Designing a minibinder for a phosphopantetheine binding protein from Nocardiopsaceae

Target sequence: MTGPPWADAERDSRATAAWIAGLYAHILEVGDVSADSDFFVLGGTSLLAMRLLDTIAETTGTRIPVRAFYHATRVSELAREVDARLPDATRGA

Starting binder sequence: SDDDDEKAESFVISVFELAAAIELLAERNRNDAELLRRILEISKAIFAVIEKAASGFSEEPRSKISLHKRKALRVIKKLIEEAEAQ

The predicted pose of the binder on its target:
């Protein structure tokens, strides 16, 4: 599993969504995950959702609360929640 | 009301977290079919109490609770099948 794309380059919301789609595909063992794909519709369970959130926390250093995930179970929605919680390195000086 | 919606949502999130814990317990004991059957029966009983407690909620939160129940029980049943196939 590859790490998030912003580790090496300028952050882009589409890049975060692509990374999240890869996580869904890997954890759920499915193909054809799109920005509109819903974690539970693809076959996710509550335990697999917790593993997804743990993976995001381990990779990004930022923990997505369960309540936030519950309202953001589509790839694009979760990507926005991740982006909202990451430091904006380009805003520094 | 917004308070009633927040209470139902908080309850659903707690059920989601409980379902995850049940799945983990089953997974950690995947080689013990007898224990898995006990976990299944206890989980059914817990979810029955939960669904009764949620009977006054609107359809959306009740449907989500049923979904988390069904997915968790399906995991346990699959693990039982796998343990018995060995």
């Amino acid at each position: 599993m590859t790490g998030p794309p912003w580790a090496d380059a300028e952050r882009d919301s589409r890049a975060t969504a692509a990374w999240i789609a890869g996580l869904y595909a890997h954890i759920l063992e499915v193909g054809d995950v799109s920005a509109d794909s819903d974690f539970f519709v693809l076959g996710g369970t509550s335990l697999l959702a917790m593993r997804l959130l743990d993976t995001i926390a381990e990779t990004t250093g930022t923990r997505i609360p369960v309540r936030a995930f519950y309202h953001a179970t589509r790839v694009s929605e979760l990507a926005r929640e991740v982006d909202a919680r990451l430091p904006d390195a380009t805003r520094g000086a | 009301s917004d308070d009633d919606d927040e209470k139902a949502e908080s309850f659903v999130i707690s059920v989601f977290e409980l379902a995850a814990a049940i799945e983990l317990l089953a997974e950690r004991n995947r080689n013990d079919a007898e224990l898995l059957r006990r976990i299944l029966e206890i989980s059914k009983a817990i979810f029955a109490v939960i669904e009764k407690a949620a009977s006054g909620f609107s359809e959306e939160p009740r449907s989500k609770i049923s979904l988390h129940k069904r997915k968790a029980l399906r995991v346990i049943k699959k693990l039982i099948e796998e343990a018995e196939a060995q």

Every structure and every effect on binding described here is a computed prediction, not a measurement.

1. What does E23R+V75I do to the starting binder, our first baseline? Binder E23 hydrogen-bonds to target T45 and the backbone of S46 and L47, and rests against L47, while binder V75 only grazes T45. The result is a large predicted loss, and the variant cannot be placed on the target with confidence. Target S46 and L47 begin a helix, where exposed backbone NH groups welcome a negative charge. Arginine probably cannot serve there, although V75I may also contribute.

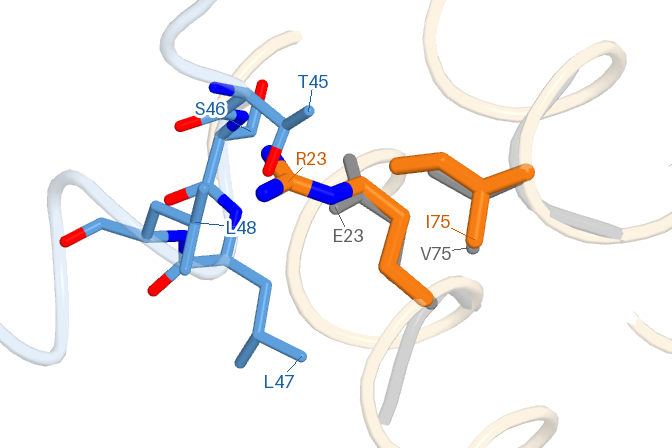
E23R+V75I laid onto the earlier pose near target T45, S46 and L47, with old side chains gray, new ones orange and target residues blue. These views use one predicted model apiece and draw its polar contacts as dashes; a bond that most other predictions lack is treated as absent in the text.

2. What about E23V+L24F, which replaces that hydrogen-bonding glutamate and its neighbor, another contact for target L47? This design comes out far behind in the prediction. Both new residues lie against L47, but the hydrogen bonds from position 23 are gone, as is the one from binder H68 to target S46. A new bond from the binder's A20 backbone to S46 is apparently poor compensation.

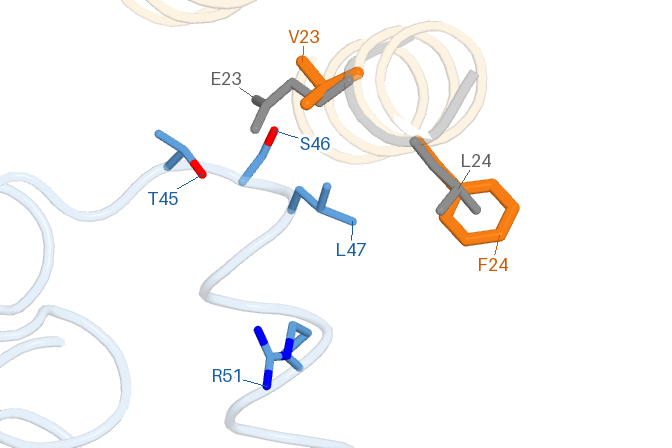
E23V+L24F beside target T45, S46, L47 and R51.

3. How do the aromatic rings of I13Y+E17W fare, where binder I13 sits against target V66 and R67, and binder E17 against M50? They bring a large predicted loss. Y13 keeps only R67, W17 reaches M50 and V66, and binder S10 loses its hydrogen bond to R67. The rings may be too bulky to settle here, though either could be responsible.

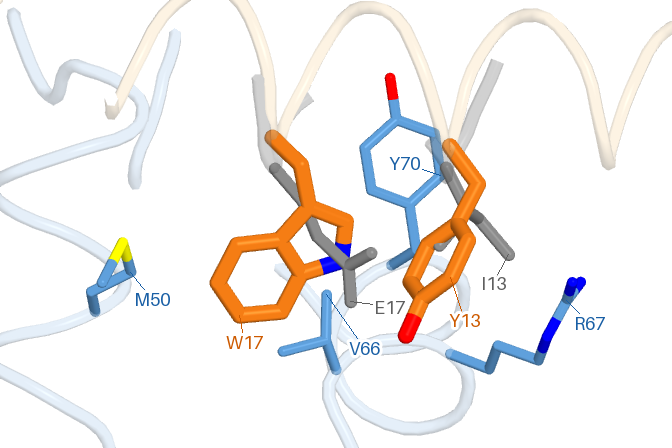
I13Y+E17W with target M50, V66, R67 and Y70.

4. Binder F16 nestles among target F40, S46, A49, M50 and V66, with binder E17 also on M50, so what follows from F16H+E17M? The design falls far behind in the prediction. M17 still touches M50. H16 hydrogen-bonds to the S46 backbone but no longer reaches F40 or A49. A smaller, more polar ring is probably a poor filling for this largely hydrophobic pocket.

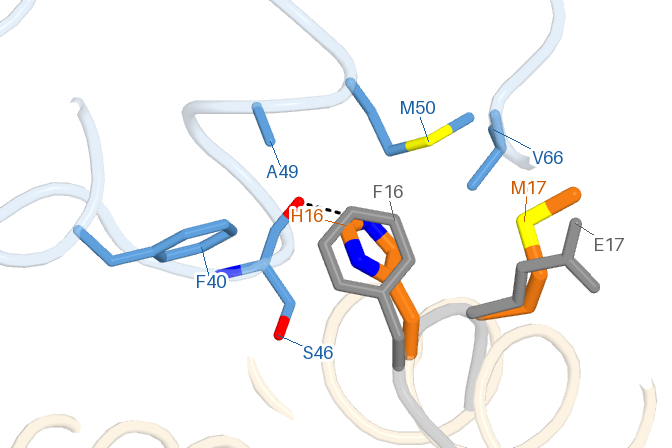
F16H+E17M among target F40, S46, A49, M50 and V66.

5. Does R38T+I42L matter, given that both positions lie on the binder's second helix and have no steady contact with the target? The prediction is essentially unchanged. The new residues do not engage the target either, which likely explains the indifference, and the starting binder remains the baseline.

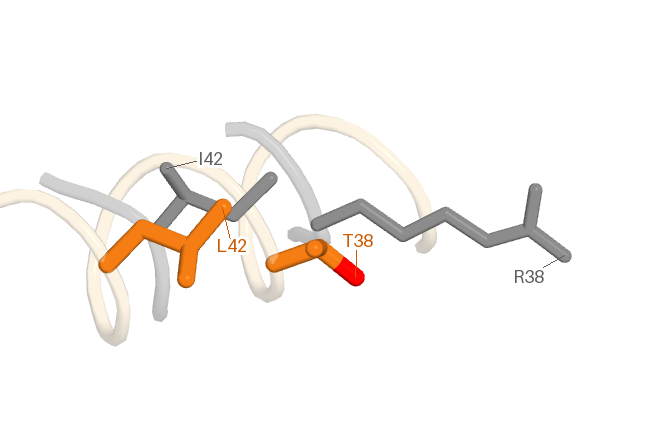
R38T+I42L, with no target residue close enough to be drawn.

6. What happens with S10D+V12A, when binder S10 hydrogen-bonds to target R67 and binder V12 leans on target Y70? There is a predicted gain, and this design becomes the baseline. D10 forms a salt bridge with R67, and A12 still touches Y70. Binder E9 now also meets Y70, and binder L67 meets target F40. The charge pair may help, or the smaller alanine may let the helix sit closer; the paired replacements leave that open.

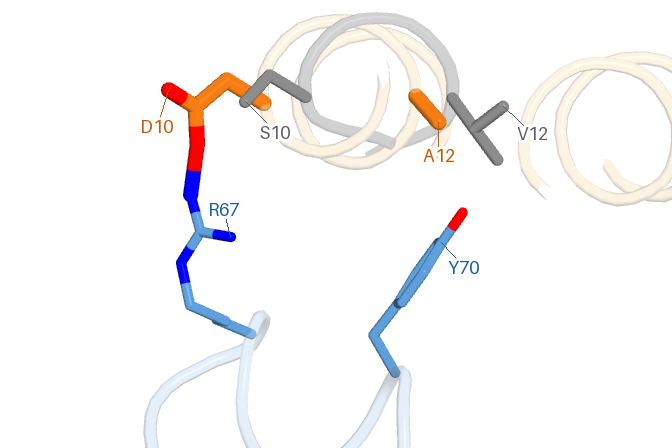
S10D+V12A next to target R67 and Y70.

7. How does E23T+K64R compare, altering both the glutamate at the start of the target helix and binder K64, which lies on target Y70 and hydrogen-bonds to its backbone? The predicted loss is large. R64 preserves the lysine's contacts, whereas T23 merely touches target L47. Threonine is polar, but it is short and uncharged, and the missing hydrogen bonds are the likelier cause.

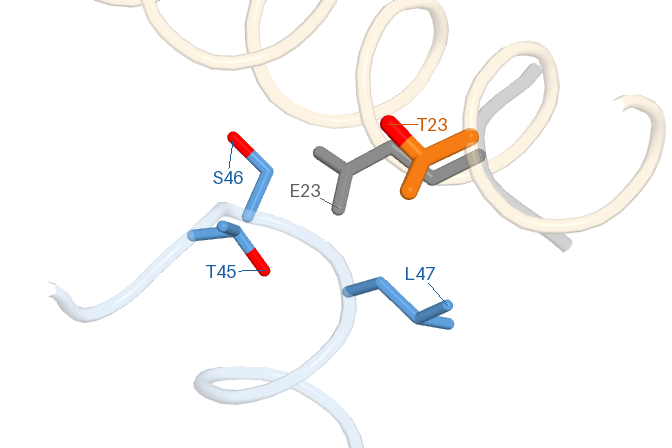
E23T beside target T45, S46 and L47.

8. On the binder's third helix, L67 rests on target F40 and H68 hydrogen-bonds to target S46; what does L67W+H68V make of them? It comes out behind in the prediction. W67 hardly reaches F40, V68 only brushes S46, and binder K71 loses its hydrogen bonds to the backbone of target F40 and G44. The altered shapes may seat this helix less snugly.

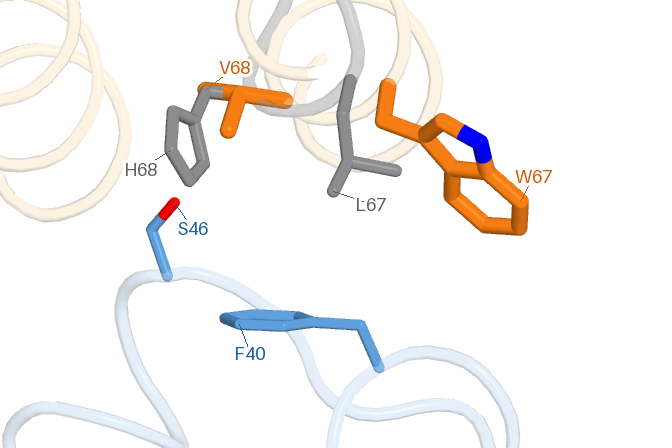
L67W+H68V near target F40 and S46.

9. Now consider E9W+H68Y. Binder E9 forms a salt bridge with target R67, hydrogen-bonds to H71 and touches Y70, so what happens when it and the S46-bonding H68 both take larger rings? The prediction stays about level, and the baseline stands. W9 lies against target Y70 and H71, and Y68 against F40 and Y70. Added aromatic packing may offset the lost polar contacts.

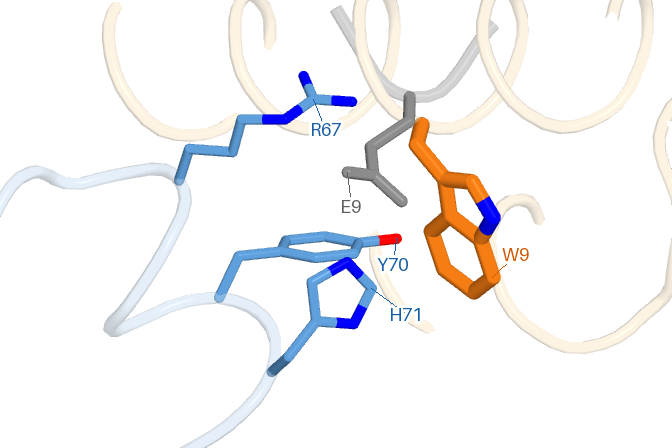
E9W with target R67, Y70 and H71.

10. What comes of F16V+A20T, which changes the binder's pocket-filling phenylalanine and the alanine that sits against target S46, L47 and M50? A large predicted loss follows, and the pose shifts. V16 leaves the pocket for target Y70, T20 hydrogen-bonds to S46 and Y70, and binder E9 loses its salt bridge to R67. Valine is hydrophobic but probably too small to anchor the helix, and threonine may add crowding.

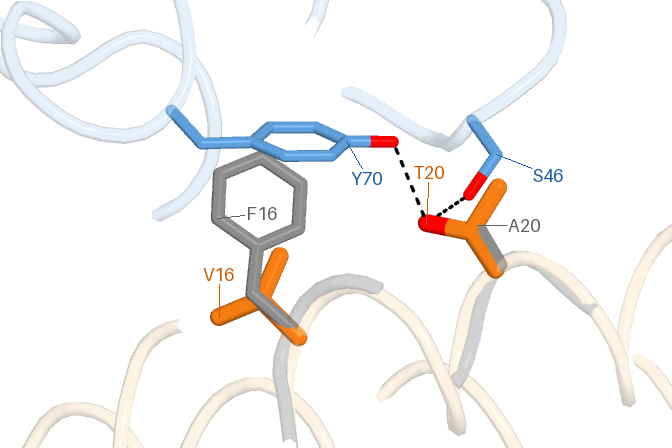
F16V+A20T near target S46 and Y70, with the old binder laid onto the new pose.

11. Binder D10 pairs with target R67, and binder P61 just skims target Y70. Where does D10I+P61Y leave us? About even with the baseline in the prediction, so neither replacement is kept. I10 makes no steady contact, and Y61 only skims Y70 and H71. The D10 salt bridge seems dispensable here, which cautions against crediting it alone for the predicted gain in design 6.

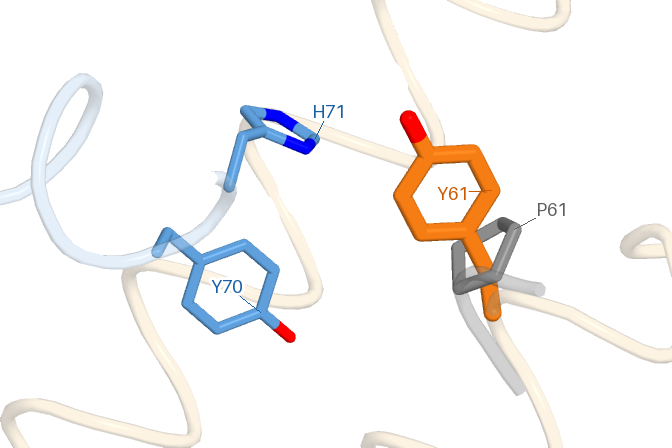
P61Y beside target Y70 and H71.

12. What of P61M+K71R, changing the same peripheral proline and the binder lysine that hydrogen-bonds to the backbone of target F40 and G44? There is no clear predicted gain or loss, and the baseline is retained. M61 has no steady contact, and R71 rests on F40 without those bonds. Keeping a long, positive side chain may be enough, or new contacts from binder F16 and H68 to target Y70 may compensate.

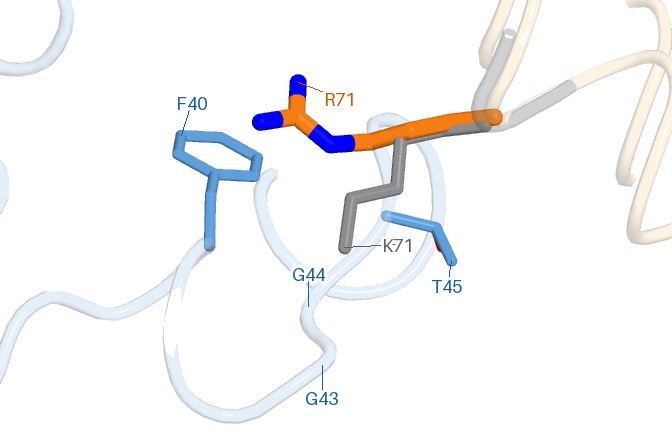
K71R near target F40, G43, G44 and T45.

13. How does I13R+E27D perform, with binder I13 now against target V66, R67 and Y70, and binder E27 at the fringe of L47? It lands far behind in the prediction. R13 touches the same residues as the isoleucine, and D27 has no steady contact, so the contacts alone explain little. A positive charge on a hydrophobic patch beside target R67 is a plausible cost.

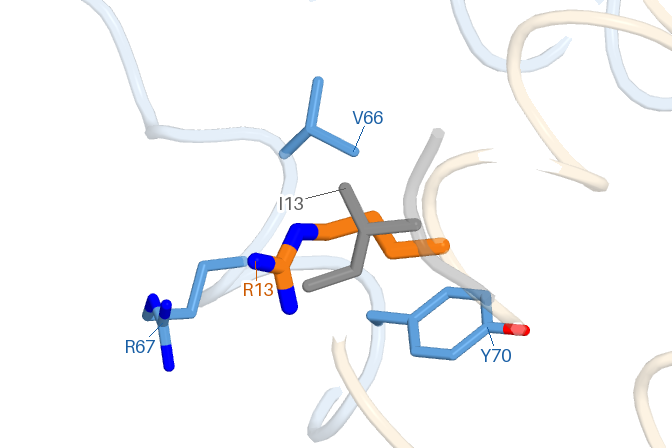
I13R with target V66, R67 and Y70.

14. Binder E17 touches target M50, and binder A20 sits against S46, L47 and M50, so what is the effect of E17Q+A20L? The predicted loss is large, and no reliable pose emerges. With no new contacts to inspect we can only infer, but glutamine is nearly the size of glutamate, whereas leucine needs much more room than alanine. Crowding at position 20 is the likelier explanation.

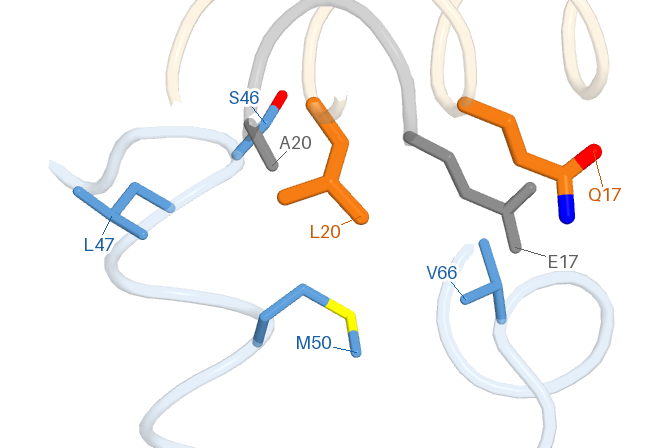
E17Q+A20L near target S46, L47, M50 and V66.

15. What does E23L+L24V do to the binder's hydrogen-bonding glutamate and the adjacent leucine, both of which touch target L47? It trails far behind in the prediction. L23 still meets L47 but makes no hydrogen bonds, and V24 scarcely reaches it. As with valine and threonine at position 23, contact with L47 apparently cannot stand in for the carboxylate, though that position never changes alone.

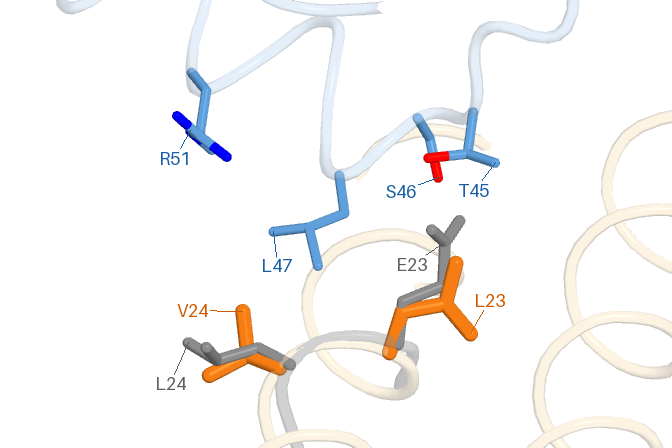
E23L+L24V beside target T45, S46, L47 and R51.

16. How does E9W+I13L turn out, where binder E9 engages target R67, Y70 and H71, and binder I13 covers V66, R67 and Y70? This one is a predicted loss. W9 packs against the glutamate's former partners, but L13 keeps only V66. Binder D10 loses its salt bridge to R67 as binder E6 gains one, and binder F16 parts from target F40. Since E9W appears in the level design 9, suspicion falls on leucine's different branching, unless H68Y masks a cost there.

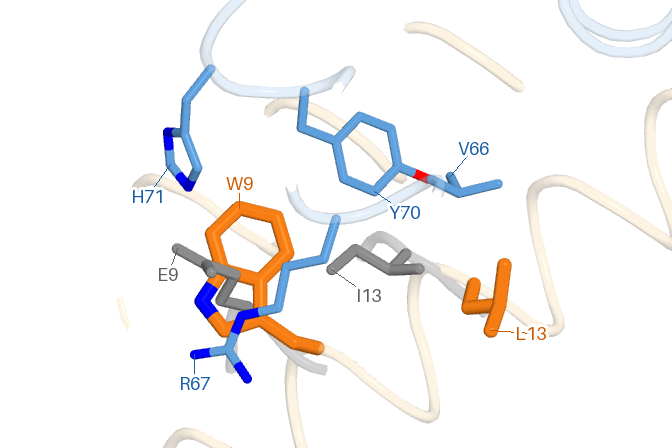
E9W+I13L with target V66, R67, Y70 and H71.

17. Binder A8 has no steady target contact, and binder H68 hydrogen-bonds to target S46; what does A8G+H68F bring? It comes out ahead in the prediction and becomes the baseline. G8 makes no steady contact, while F68 packs against target F40 and Y70, and binder K71 gains contact with T45. A nonpolar ring probably suits these aromatic neighbors better than histidine does. Tyrosine makes the same contacts in design 9, where E9W or its own hydroxyl may cancel the benefit. A contribution from A8G cannot be excluded.

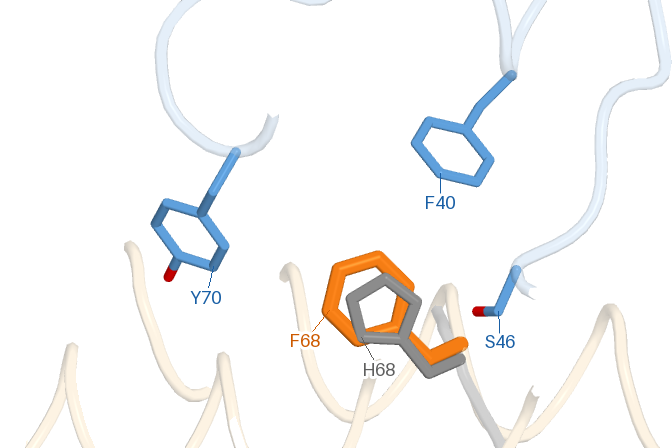
H68F among target F40, S46 and Y70.

18. What about E9Q+K71Y, when binder E9 bonds with target R67 and H71, and binder K71 bonds to the backbone of F40 and G44 and touches T45? The design shows a large predicted loss. Q9 keeps its packing on Y70 and H71 but neither polar contact. Y71 retains the bond to F40 and lies on F40, G43 and T45, without the G44 bond. Designs 9 and 12 stay level without these same lost bonds, so a rigid, uncharged ring at position 71, or the combination, may be the trouble.

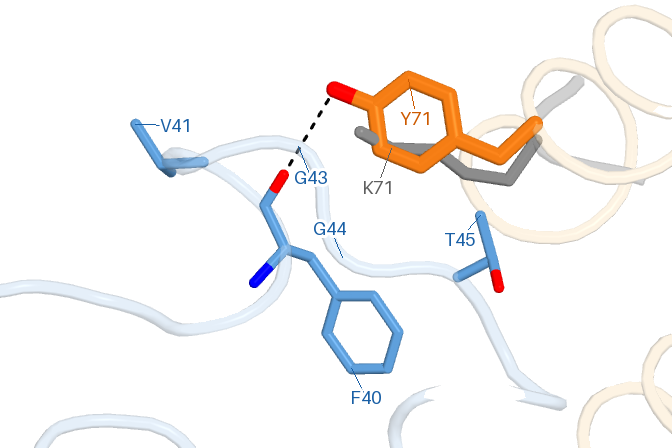
K71Y near target F40, G43, G44 and T45.

19. Binder A20 fits against target S46 and L47, and binder K64 lies on Y70 and bonds to its backbone, so how does A20W+K64L fare? It ends up far behind in the prediction. W20 adds contact with M50, while L64 stays on Y70 without the hydrogen bond. Binder E27 loses a salt bridge to target R51, and binder E60 a hydrogen bond to Y70. Tryptophan may wedge the helix away, consistent with the other enlargements at position 20, though K64L may share the cost.

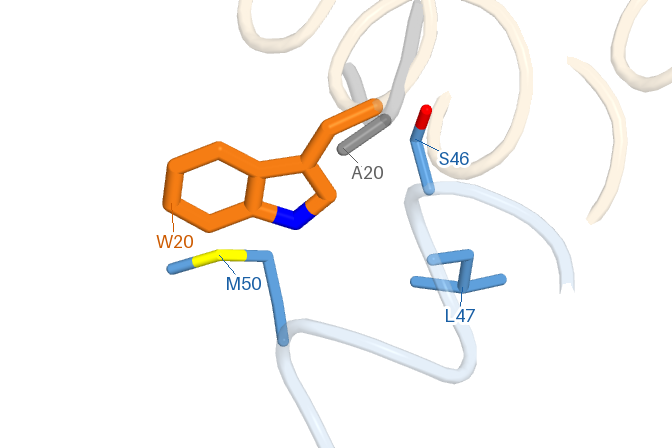
A20W against target S46, L47 and M50.

The best design overall is design 17, which carries A8G+S10D+V12A+H68F and comes out far ahead of the starting binder, with a confidently predicted interface.

Final binder sequence: SDDDDEKGEDFAISVFELAAAIELLAERNRNDAELLRRILEISKAIFAVIEKAASGFSEEPRSKISLFKRKALRVIKKLIEEAEAQ

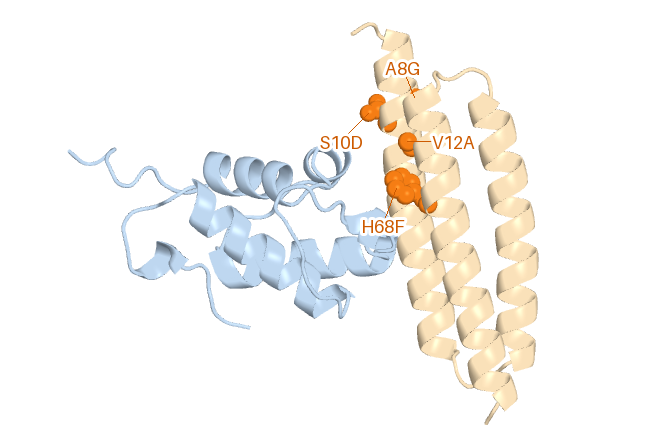
The whole final complex, with the target pale blue, the binder pale orange and side chains that differ from the start shown as orange spheres.

What, then, does this target want? Because every design changes a pair of residues, each preference is an inference. On the binder's first helix, the predictions favor phenylalanine at 16 in the pocket lined by target F40, A49, M50 and V66, and glutamate at 23 to accept hydrogen bonds from target T45 and the backbone of S46 and L47. They also favor isoleucine at 13 against target V66, R67 and Y70, small alanines at 12 and 20, and leucine at 24 on target L47. Acidic residues at 9 and 10 complement target R67, though each can be exchanged without a predicted loss in some setting.

On the third helix, the predictions favor phenylalanine at 68 against target F40 and Y70, with leucine at 67 and a long, positive side chain at 71 beside the target's F40 to T45 stretch. Lysine at 64 supplies a hydrogen bond to the backbone of target Y70. The changes they discourage are removing the carboxylate at 23, shrinking the ring at 16 or making it polar, enlarging 20, adding bulk or positive charge at 13, and putting tyrosine at 71.